# Side-chain changes in a minibinder against a phage tail assembly chaperone

The starting design is a helical minibinder of 89 residues that lays its first two helices against a phage tail assembly chaperone from Hyphomicrobiales, or possibly one domain of that protein.

Target: MLRWHLEWAERAEWLADLAEEEGAVPAALLARPDLPEHLTFVWDAFWDLSNDRALGFGVVGPIPWSSIDRYAGRVGVSDPEEFERLSRLIRAMDTVWRERMREDMKTAGNP

Starting design: MSKEEKRFLKIVEEAEEYVESFERLIKEIEENPDSEYAQQLAFLLYVYIKEEIKEFEEIIKNSKDPEIVERAKEMKKIYKEFLKILESN

This is the structural model for those sequences.
């Protein structure tokens, strides 16, 4: 489970909801980092795709290539070079995330 | 300009454009590094910057335009500095 991802997503939604209700934007939302557009896109894709991985029995499975391919098609990434770049970034994030999850499982005493 | 040199130029130009944004984002991480926001942002930047450095290395090795090669070397230097900060967090 991506606990820290869920906590981050909930905080962002809460801040956006507060801005809509109060008619004022909290300072954190007004000072939102100037993210490159494709970084935001890749970030959202990674967390959406993370729902497709296999988890359990001490195993943290990779995001399936077929899931990345299907996602890219649905969001309109049809250029082969753009797809290759997206796929590399998703896989790189997945590698780092899986290594951290495996370490967390060791500290928690998972078999 | 060949298709590959046009790709190299685009990568370098995008990298140059984002330097100020990455400087601000890294400063935000350093201001509150234990926060969940900073940890998630550091994860995103770490992966992205590491992959971009690989692109710069490809450009340095393969581009035939000396200006593009020099710009890629400068971006590699700057992005490696960002990476060192992120690796310490």
């Amino acid at each position: 489970m991506l606990r820290w991802h869920l906590e981050w997503a909930e905080r962002a939604e809460w801040l956006a909801d507060l801005a809509e209700e109060e008619g004022a934007v909290p300072a954190a939302l007004l000072a939102r980092p100037d993210l490159p557009e494709h970084l935001t896109f890749v970030w959202d894709a990674f967390w959406d795709l993370s729902n497709d991985r296999a988890l359990g029995f001490g195993v943290v499975g990779p995001i399936p290539w077929s899931s990345i391919d299907r996602y890219a098609g649905r969001v309109g990434v049809s250029d082969p070079e753009e797809f290759e770049r997206l796929s590399r970034l998703i896989r790189a994030m997945d590698t780092v995330w899986r290594e951290r999850m495996r370490e967390d499982m060791k500290t928690a005493g998972n078999p | 300009m060949s298709k590959e040199e046009k790709r190299f130029l685009k990568i370098v130009e995008e990298a140059e454009e984002y330097v100020e944004s990455f400087e601000r984002l890294i400063k935000e991480i350093e201001e509150n590094p234990d926060s969940e926001y900073a940890q998630q942002l550091a994860f995103l930047l770490y992966v992205y910057i590491k992959e971009e450095i690989k692109e710069f290395e490809e450009i340095i090795k393969n581009s035939k335009d000396p200006e593009i090669v020099e710009r890629a070397k400068e971006m590699k230097k700057i992005y490696k500095e960002f990476l060192k900060i992120l690796e310490s967090n």

All complexes here are computer models, and every binding outcome is predicted from them rather than measured.

Binder helix 2 sets Phe43, Leu44 and Val47 against a hydrophobic surface that includes target Trp43, Phe46, Met93 and Val96. Binder Tyr18, Phe22 and Tyr48 gather around target Pro36, His38 and Leu39. Nearby, binder Glu14 and Glu52 form salt bridges with target Arg85, and binder Glu55 pairs with target Arg88. Each trial modifies the best design so far, called the reference, and is compared with it.

## The hydrophobic center and its charged borders

Trial 1 combines F22W and F43Y, which are predicted to diminish binding greatly. In the reference, binder Phe22 rests on target Pro36 and Leu39, and binder Phe43 sits among nonpolar side chains. A larger ring or an added hydroxyl may fit poorly there, but the variant cannot be placed reliably on the target, so its contacts are unknown.

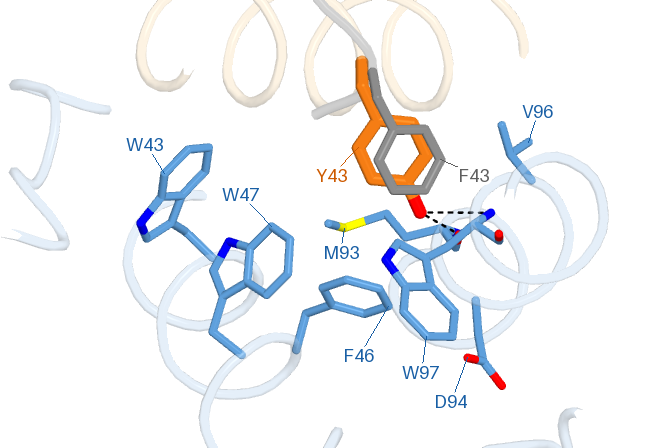
F43Y near target Trp43, Phe46, Met93 and Val96, with the old side chain gray, the new one orange and target residues blue. The close-ups each come from a single predicted structure, whose polar contacts are dashed; only those that persist from model to model count as bonds in the text.

In trial 2, E14K and E36P leave predicted binding about the same. Binder Lys14 gives up the salt bridge to target Arg85, binder Pro36 loses a faint contact with target Arg11, and the binder shifts. Neither old contact appears essential, and the reference stands.

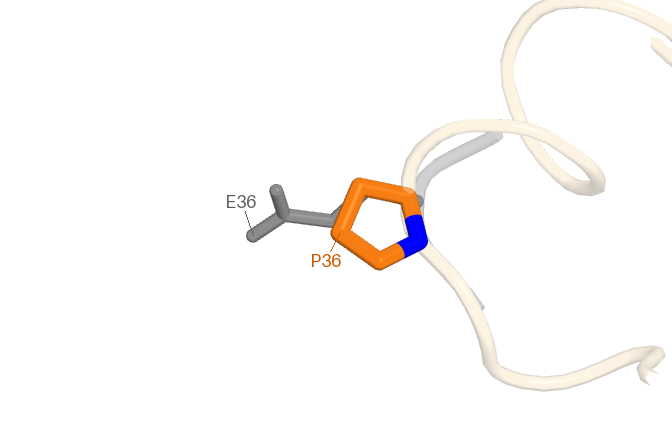
E36P, with the old binder laid onto the new pose and no target residue close enough to draw.

Trial 3, E51R with E55D, is predicted to diminish binding. Binder Arg51 still lies against target Leu89 and Ala92, but the shorter Asp55 no longer holds target Arg88. The binder moves, and its Tyr48 and Glu52 lose their polar links to target Arg85. Shorter reach and added positive charge near the target arginines could both contribute.

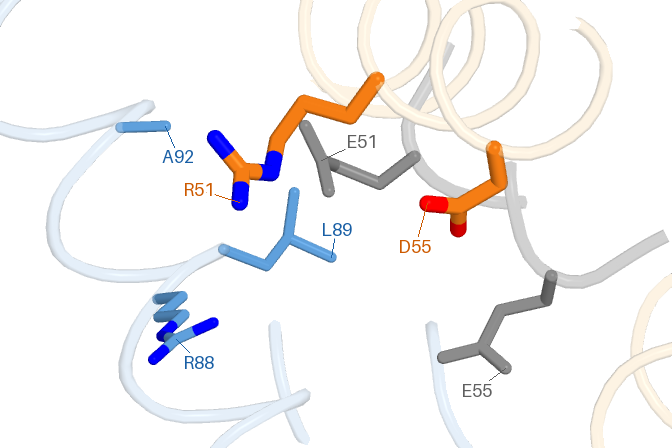
E51R and E55D beside target Arg88, Leu89 and Ala92.

Trial 4 introduces Y37R and L41I, which are predicted to boost binding. Binder Tyr37 leans on target Trp8 and Pro33, whereas its replacement lies near the like charge of target Arg32. Binder position 41 loses a marginal contact with target Leu35. These contacts do not explain the gain. Both changes enter the reference.

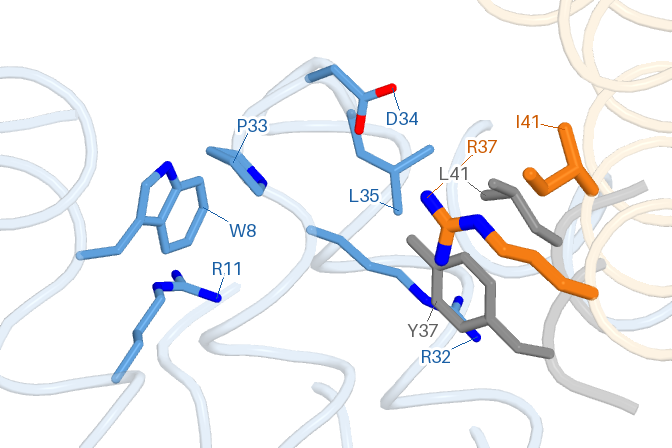
Y37R and L41I with target Trp8, Arg32, Pro33 and Leu35.

Y18N and Y48V, in trial 5, are predicted to diminish binding. Both binder tyrosines cover target His38 and Leu39, and Tyr48 also hydrogen-bonds to target His38 and Arg85. Afterward, binder Asn18 offers only a hydrogen bond to target His38, and binder Val48 meets only target Leu39. The smaller side chains probably leave too much of this patch uncovered.

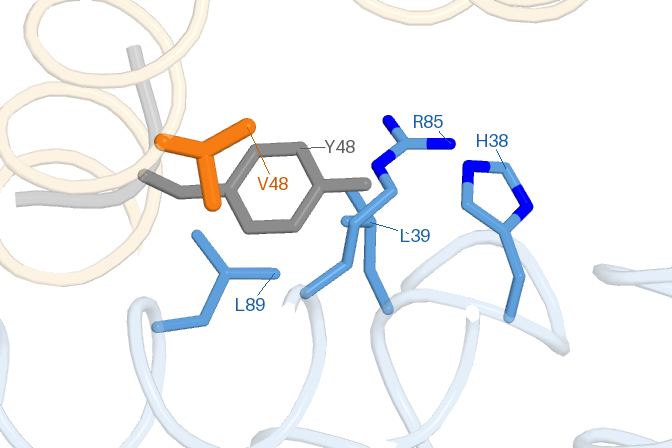
Y48V with target His38, Leu39, Arg85 and Leu89.

Trial 6 makes the single change E52A, which is predicted to boost binding. Alanine removes a salt bridge to target Arg85, which also loses its hydrogen bond to binder Tyr48. However, binder Glu55 now engages target Arg85 as well as Arg88. Removing one carboxylate may free the arginine for a better-placed partner. E52A is carried forward.

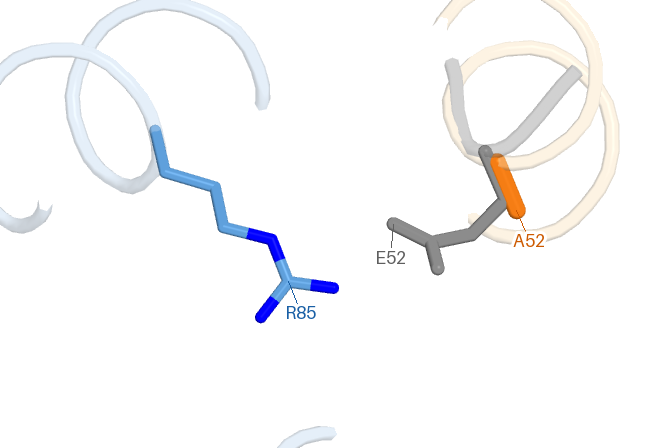
E52A beside target Arg85.

For trial 7, L25W with E55S, the prediction is sharply diminished binding. Binder Trp25 keeps the contact with target Leu35 and extends to target Asp34, but binder Ser55 holds neither arginine. Salt bridges from binder Arg7 and Lys10 to target Glu81 and Glu82 also disappear. Serine's lack of charge and reach is a plausible cause, though the bulky tryptophan may share the blame.

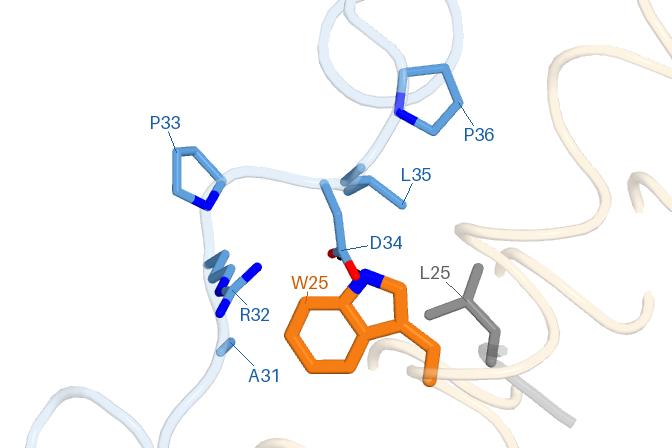
L25W along the target loop from Ala31 to Pro36.

Trial 8 pairs F43W with V47F and is predicted to diminish binding greatly. Binder position 43 retains target Phe46 and Met93 but loses Trp43, Val96 and Trp97, while binder position 47 loses target Met93. Binder Tyr48 also parts from target His38. The larger rings reach less of the target, suggesting that the center has little spare room.

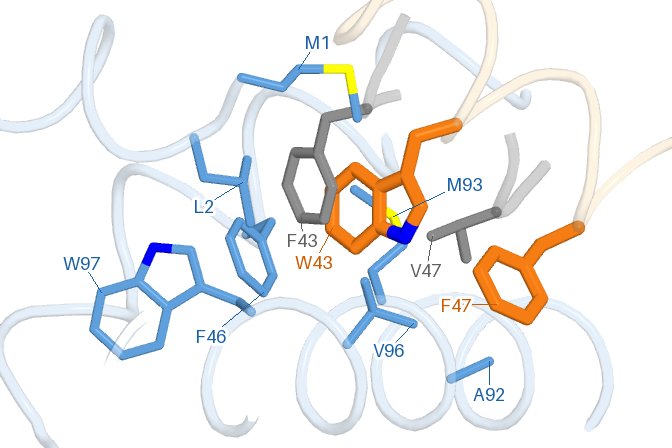
F43W and V47F among target Phe46, Ala92, Met93, Val96 and Trp97.

## The target's arginine pair and the patch around its Leu39

In trial 9, E28L and E55L are predicted to diminish binding substantially. Binder position 28 lets go of target Pro33, and binder Leu55 only grazes target Arg85 and Arg88 where glutamate bridges both. The binder shifts, and its Tyr18 loses the hydrogen bond to the backbone of target His38. Lost charge pairing may contribute, although this trial does not separate the changes.

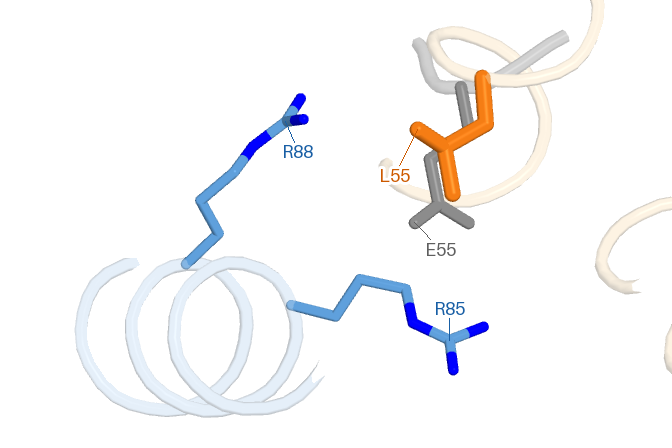
E55L beside target Arg85 and Arg88.

Trial 10 brings I11V and F22L, with binding predicted to diminish steeply. Binder position 11 skims target Arg85 before and after. Binder Leu22, however, scarcely reaches target Leu39 and loses the ring's contact with target Pro36. The helix 1 salt bridges to target Glu81 and Glu82 also break, so the two smaller side chains together may seat this helix less well.

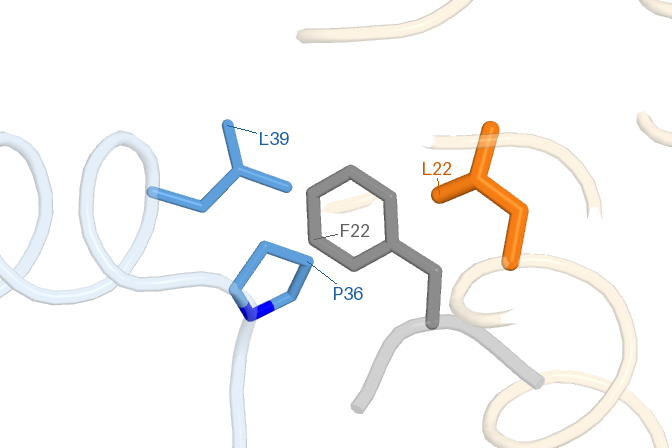
F22L near target Pro36 and Leu39.

Q40H and E55D make up trial 11 and are predicted to diminish binding greatly. Binder His40 stays against target Trp43 but loses target Trp8. Binder Asp55 pairs with target Arg88 alone, giving up Arg85. Aspartate preserves the charge but seems too short to span both arginines, and the histidine may add a cost of its own.

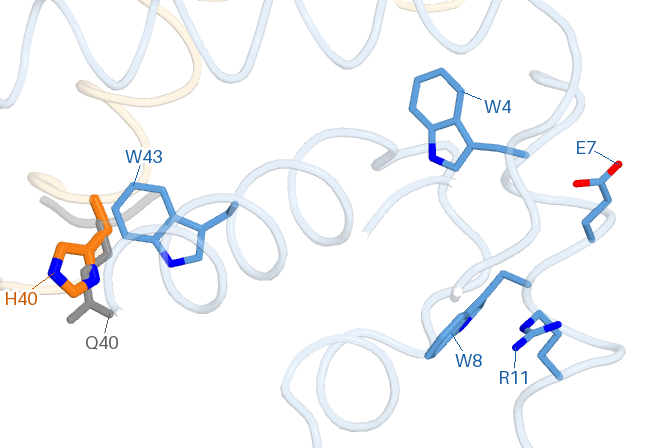
Q40H with target Trp4, Trp8 and Trp43.

Trial 12 tests E55L alone, and it is predicted to diminish binding by a wide margin. The salt bridges to target Arg85 and Arg88 give way to glancing contacts. Elsewhere, binder Arg7 loses its bridge to target Glu81, and binder Tyr18 loses its hold on target His38. In this reference, E55L is enough to cause a large loss without E28L.

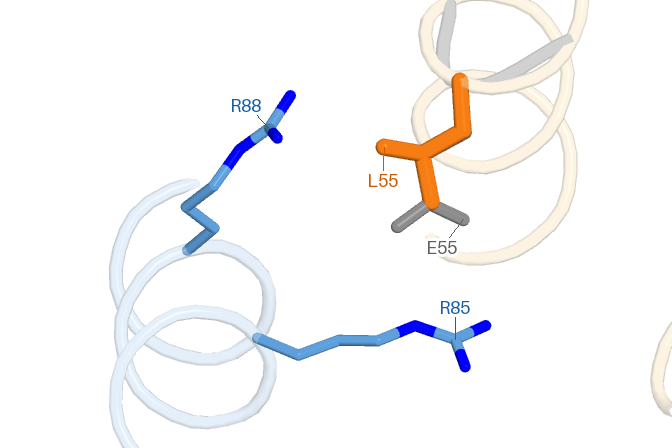
E55L near target Arg85 and Arg88, with the old binder laid onto the new pose.

Trial 13 combines R7F and E55L, which are predicted to boost binding. Binder Phe7 replaces the salt bridge to target Glu81 by lying across Glu81 and Glu82, presumably along their aliphatic stems. Binder Leu55 and Ile11 settle against target Arg85, binder Tyr48 regains its hydrogen bond to that arginine, and binder Glu58 pairs with target Arg88.

Comparison with trial 12 shows that R7F makes the difference when Leu55 is present, perhaps by seating the binder so that other side chains can satisfy the arginines. R7F alone is untested. Both changes join the reference.

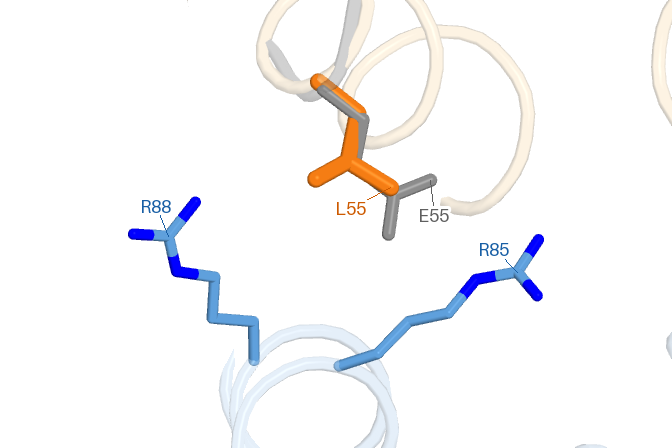
E55L near target Arg85 and Arg88, with the old binder superimposed on the new pose.

## The face of binder helix 1 and its neighbors

With F22L and E36M, trial 14 leaves predicted binding essentially unchanged. Binder Leu22 again scarcely reaches target Leu39, while binder Met36 finds a new contact with target Trp14. The contrast with trial 10 may reflect compensation by methionine, retention of binder Ile11, or a smaller role for binder Phe22, which in this reference has already left target Pro36. Neither change is kept.

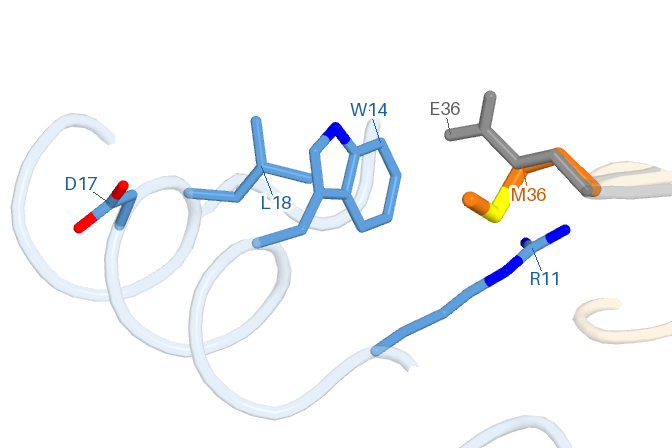
E36M with target Arg11, Trp14, Asp17 and Leu18.

Trial 15, F7L with L86E, is predicted to diminish binding sharply. Binder Leu7 reaches target Glu81 but not Glu82, and binder Ile11 separates from target Arg85. In binder helix 3, position 86 trades faint contacts with target Leu2 and Trp4 for one with target Arg3. Leucine may be a poor substitute for the broad ring, though the new glutamate could also be unfavorable.

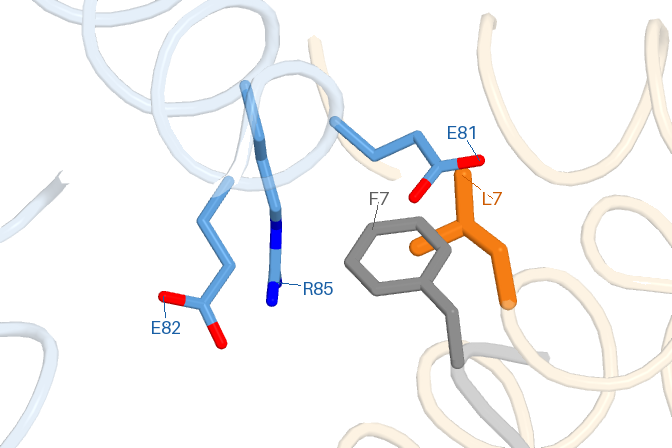
F7L beside target Glu81, Glu82 and Arg85.

In trial 16, Y18L and S21L are predicted to diminish binding greatly. Binder Leu21 meets target Pro36 just as serine does. Binder Leu18 still touches target His38, but loses the backbone hydrogen bond and the contacts with target Pro36 and Leu39. Together with trial 5, this suggests that the site suits tyrosine's combination of ring and hydroxyl, although neither trial isolates it.

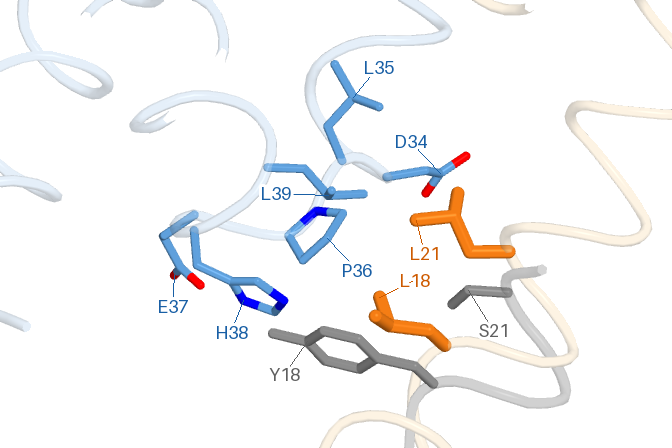
Y18L and S21L along target residues Asp34 to Leu39.

Trial 17 makes the reversal A52E, and predicted binding holds level. Glutamate restores the salt bridge to target Arg85 that alanine lacks, while binder Phe22 regains target Pro36 and binder Arg24 pairs with target Asp34. The extra contacts bring no clear benefit, so the reference keeps alanine. Its earlier advantage may have depended on binder Glu55, which is now leucine.

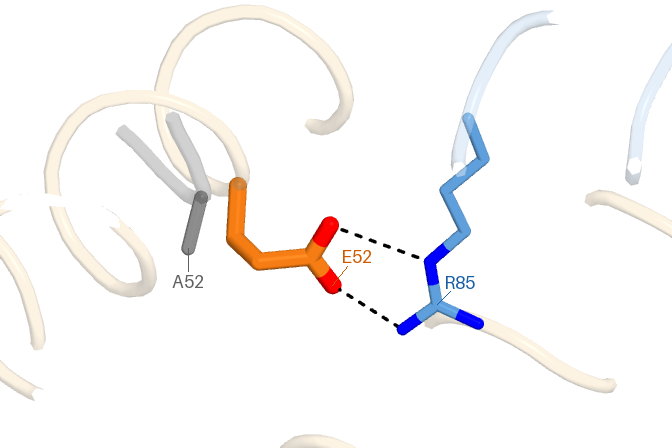
A52E beside target Arg85.

## The complete interface

The best design comes from trial 13 and carries R7F, Y37R, L41I, E52A and E55L. Together these changes are predicted to boost binding greatly over the starting design, and the interface is modeled with confidence.

Final design: MSKEEKFFLKIVEEAEEYVESFERLIKEIEENPDSERAQQIAFLLYVYIKEAIKLFEEIIKNSKDPEIVERAKEMKKIYKEFLKILESN

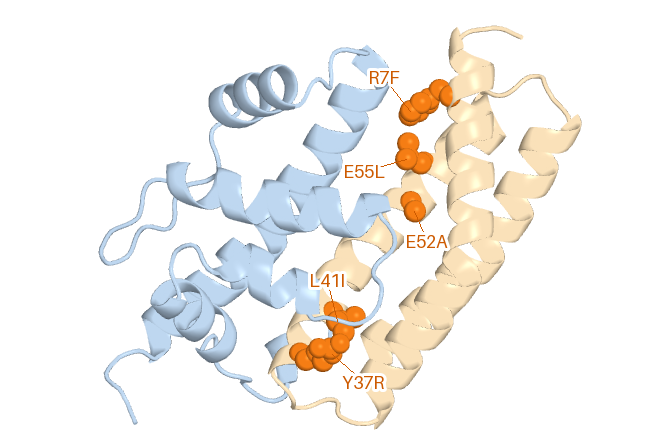
The final complex, with the target pale blue, the binder pale orange and side chains that differ from the start as orange spheres.

The predictions favor a closely fitted hydrophobic center, with binder Phe43, Leu44 and Val47 against the surface around target Trp43, Met93 and Val96. Beside it, they favor tyrosines at binder positions 18 and 48, which cover target His38 and Leu39 while supplying hydrogen bonds. Phenylalanine is the safer choice at binder position 22. Binder Arg37 and Ile41, next to target Pro33, are supported only as a pair.

Around target Arg85 and Arg88, the models accept binder Glu55 bridging both, with alanine at binder position 52. They prefer binder Phe7 across target Glu81 and Glu82, combined with binder Ile11 and Leu55 against target Arg85 and binder Glu58 paired with target Arg88.

Although most of the evidence comes from paired changes, the predictions argue against enlarging the central side chains, shrinking the two tyrosines, or putting a short side chain at binder position 55. Leucine at that position is favored only alongside binder Phe7.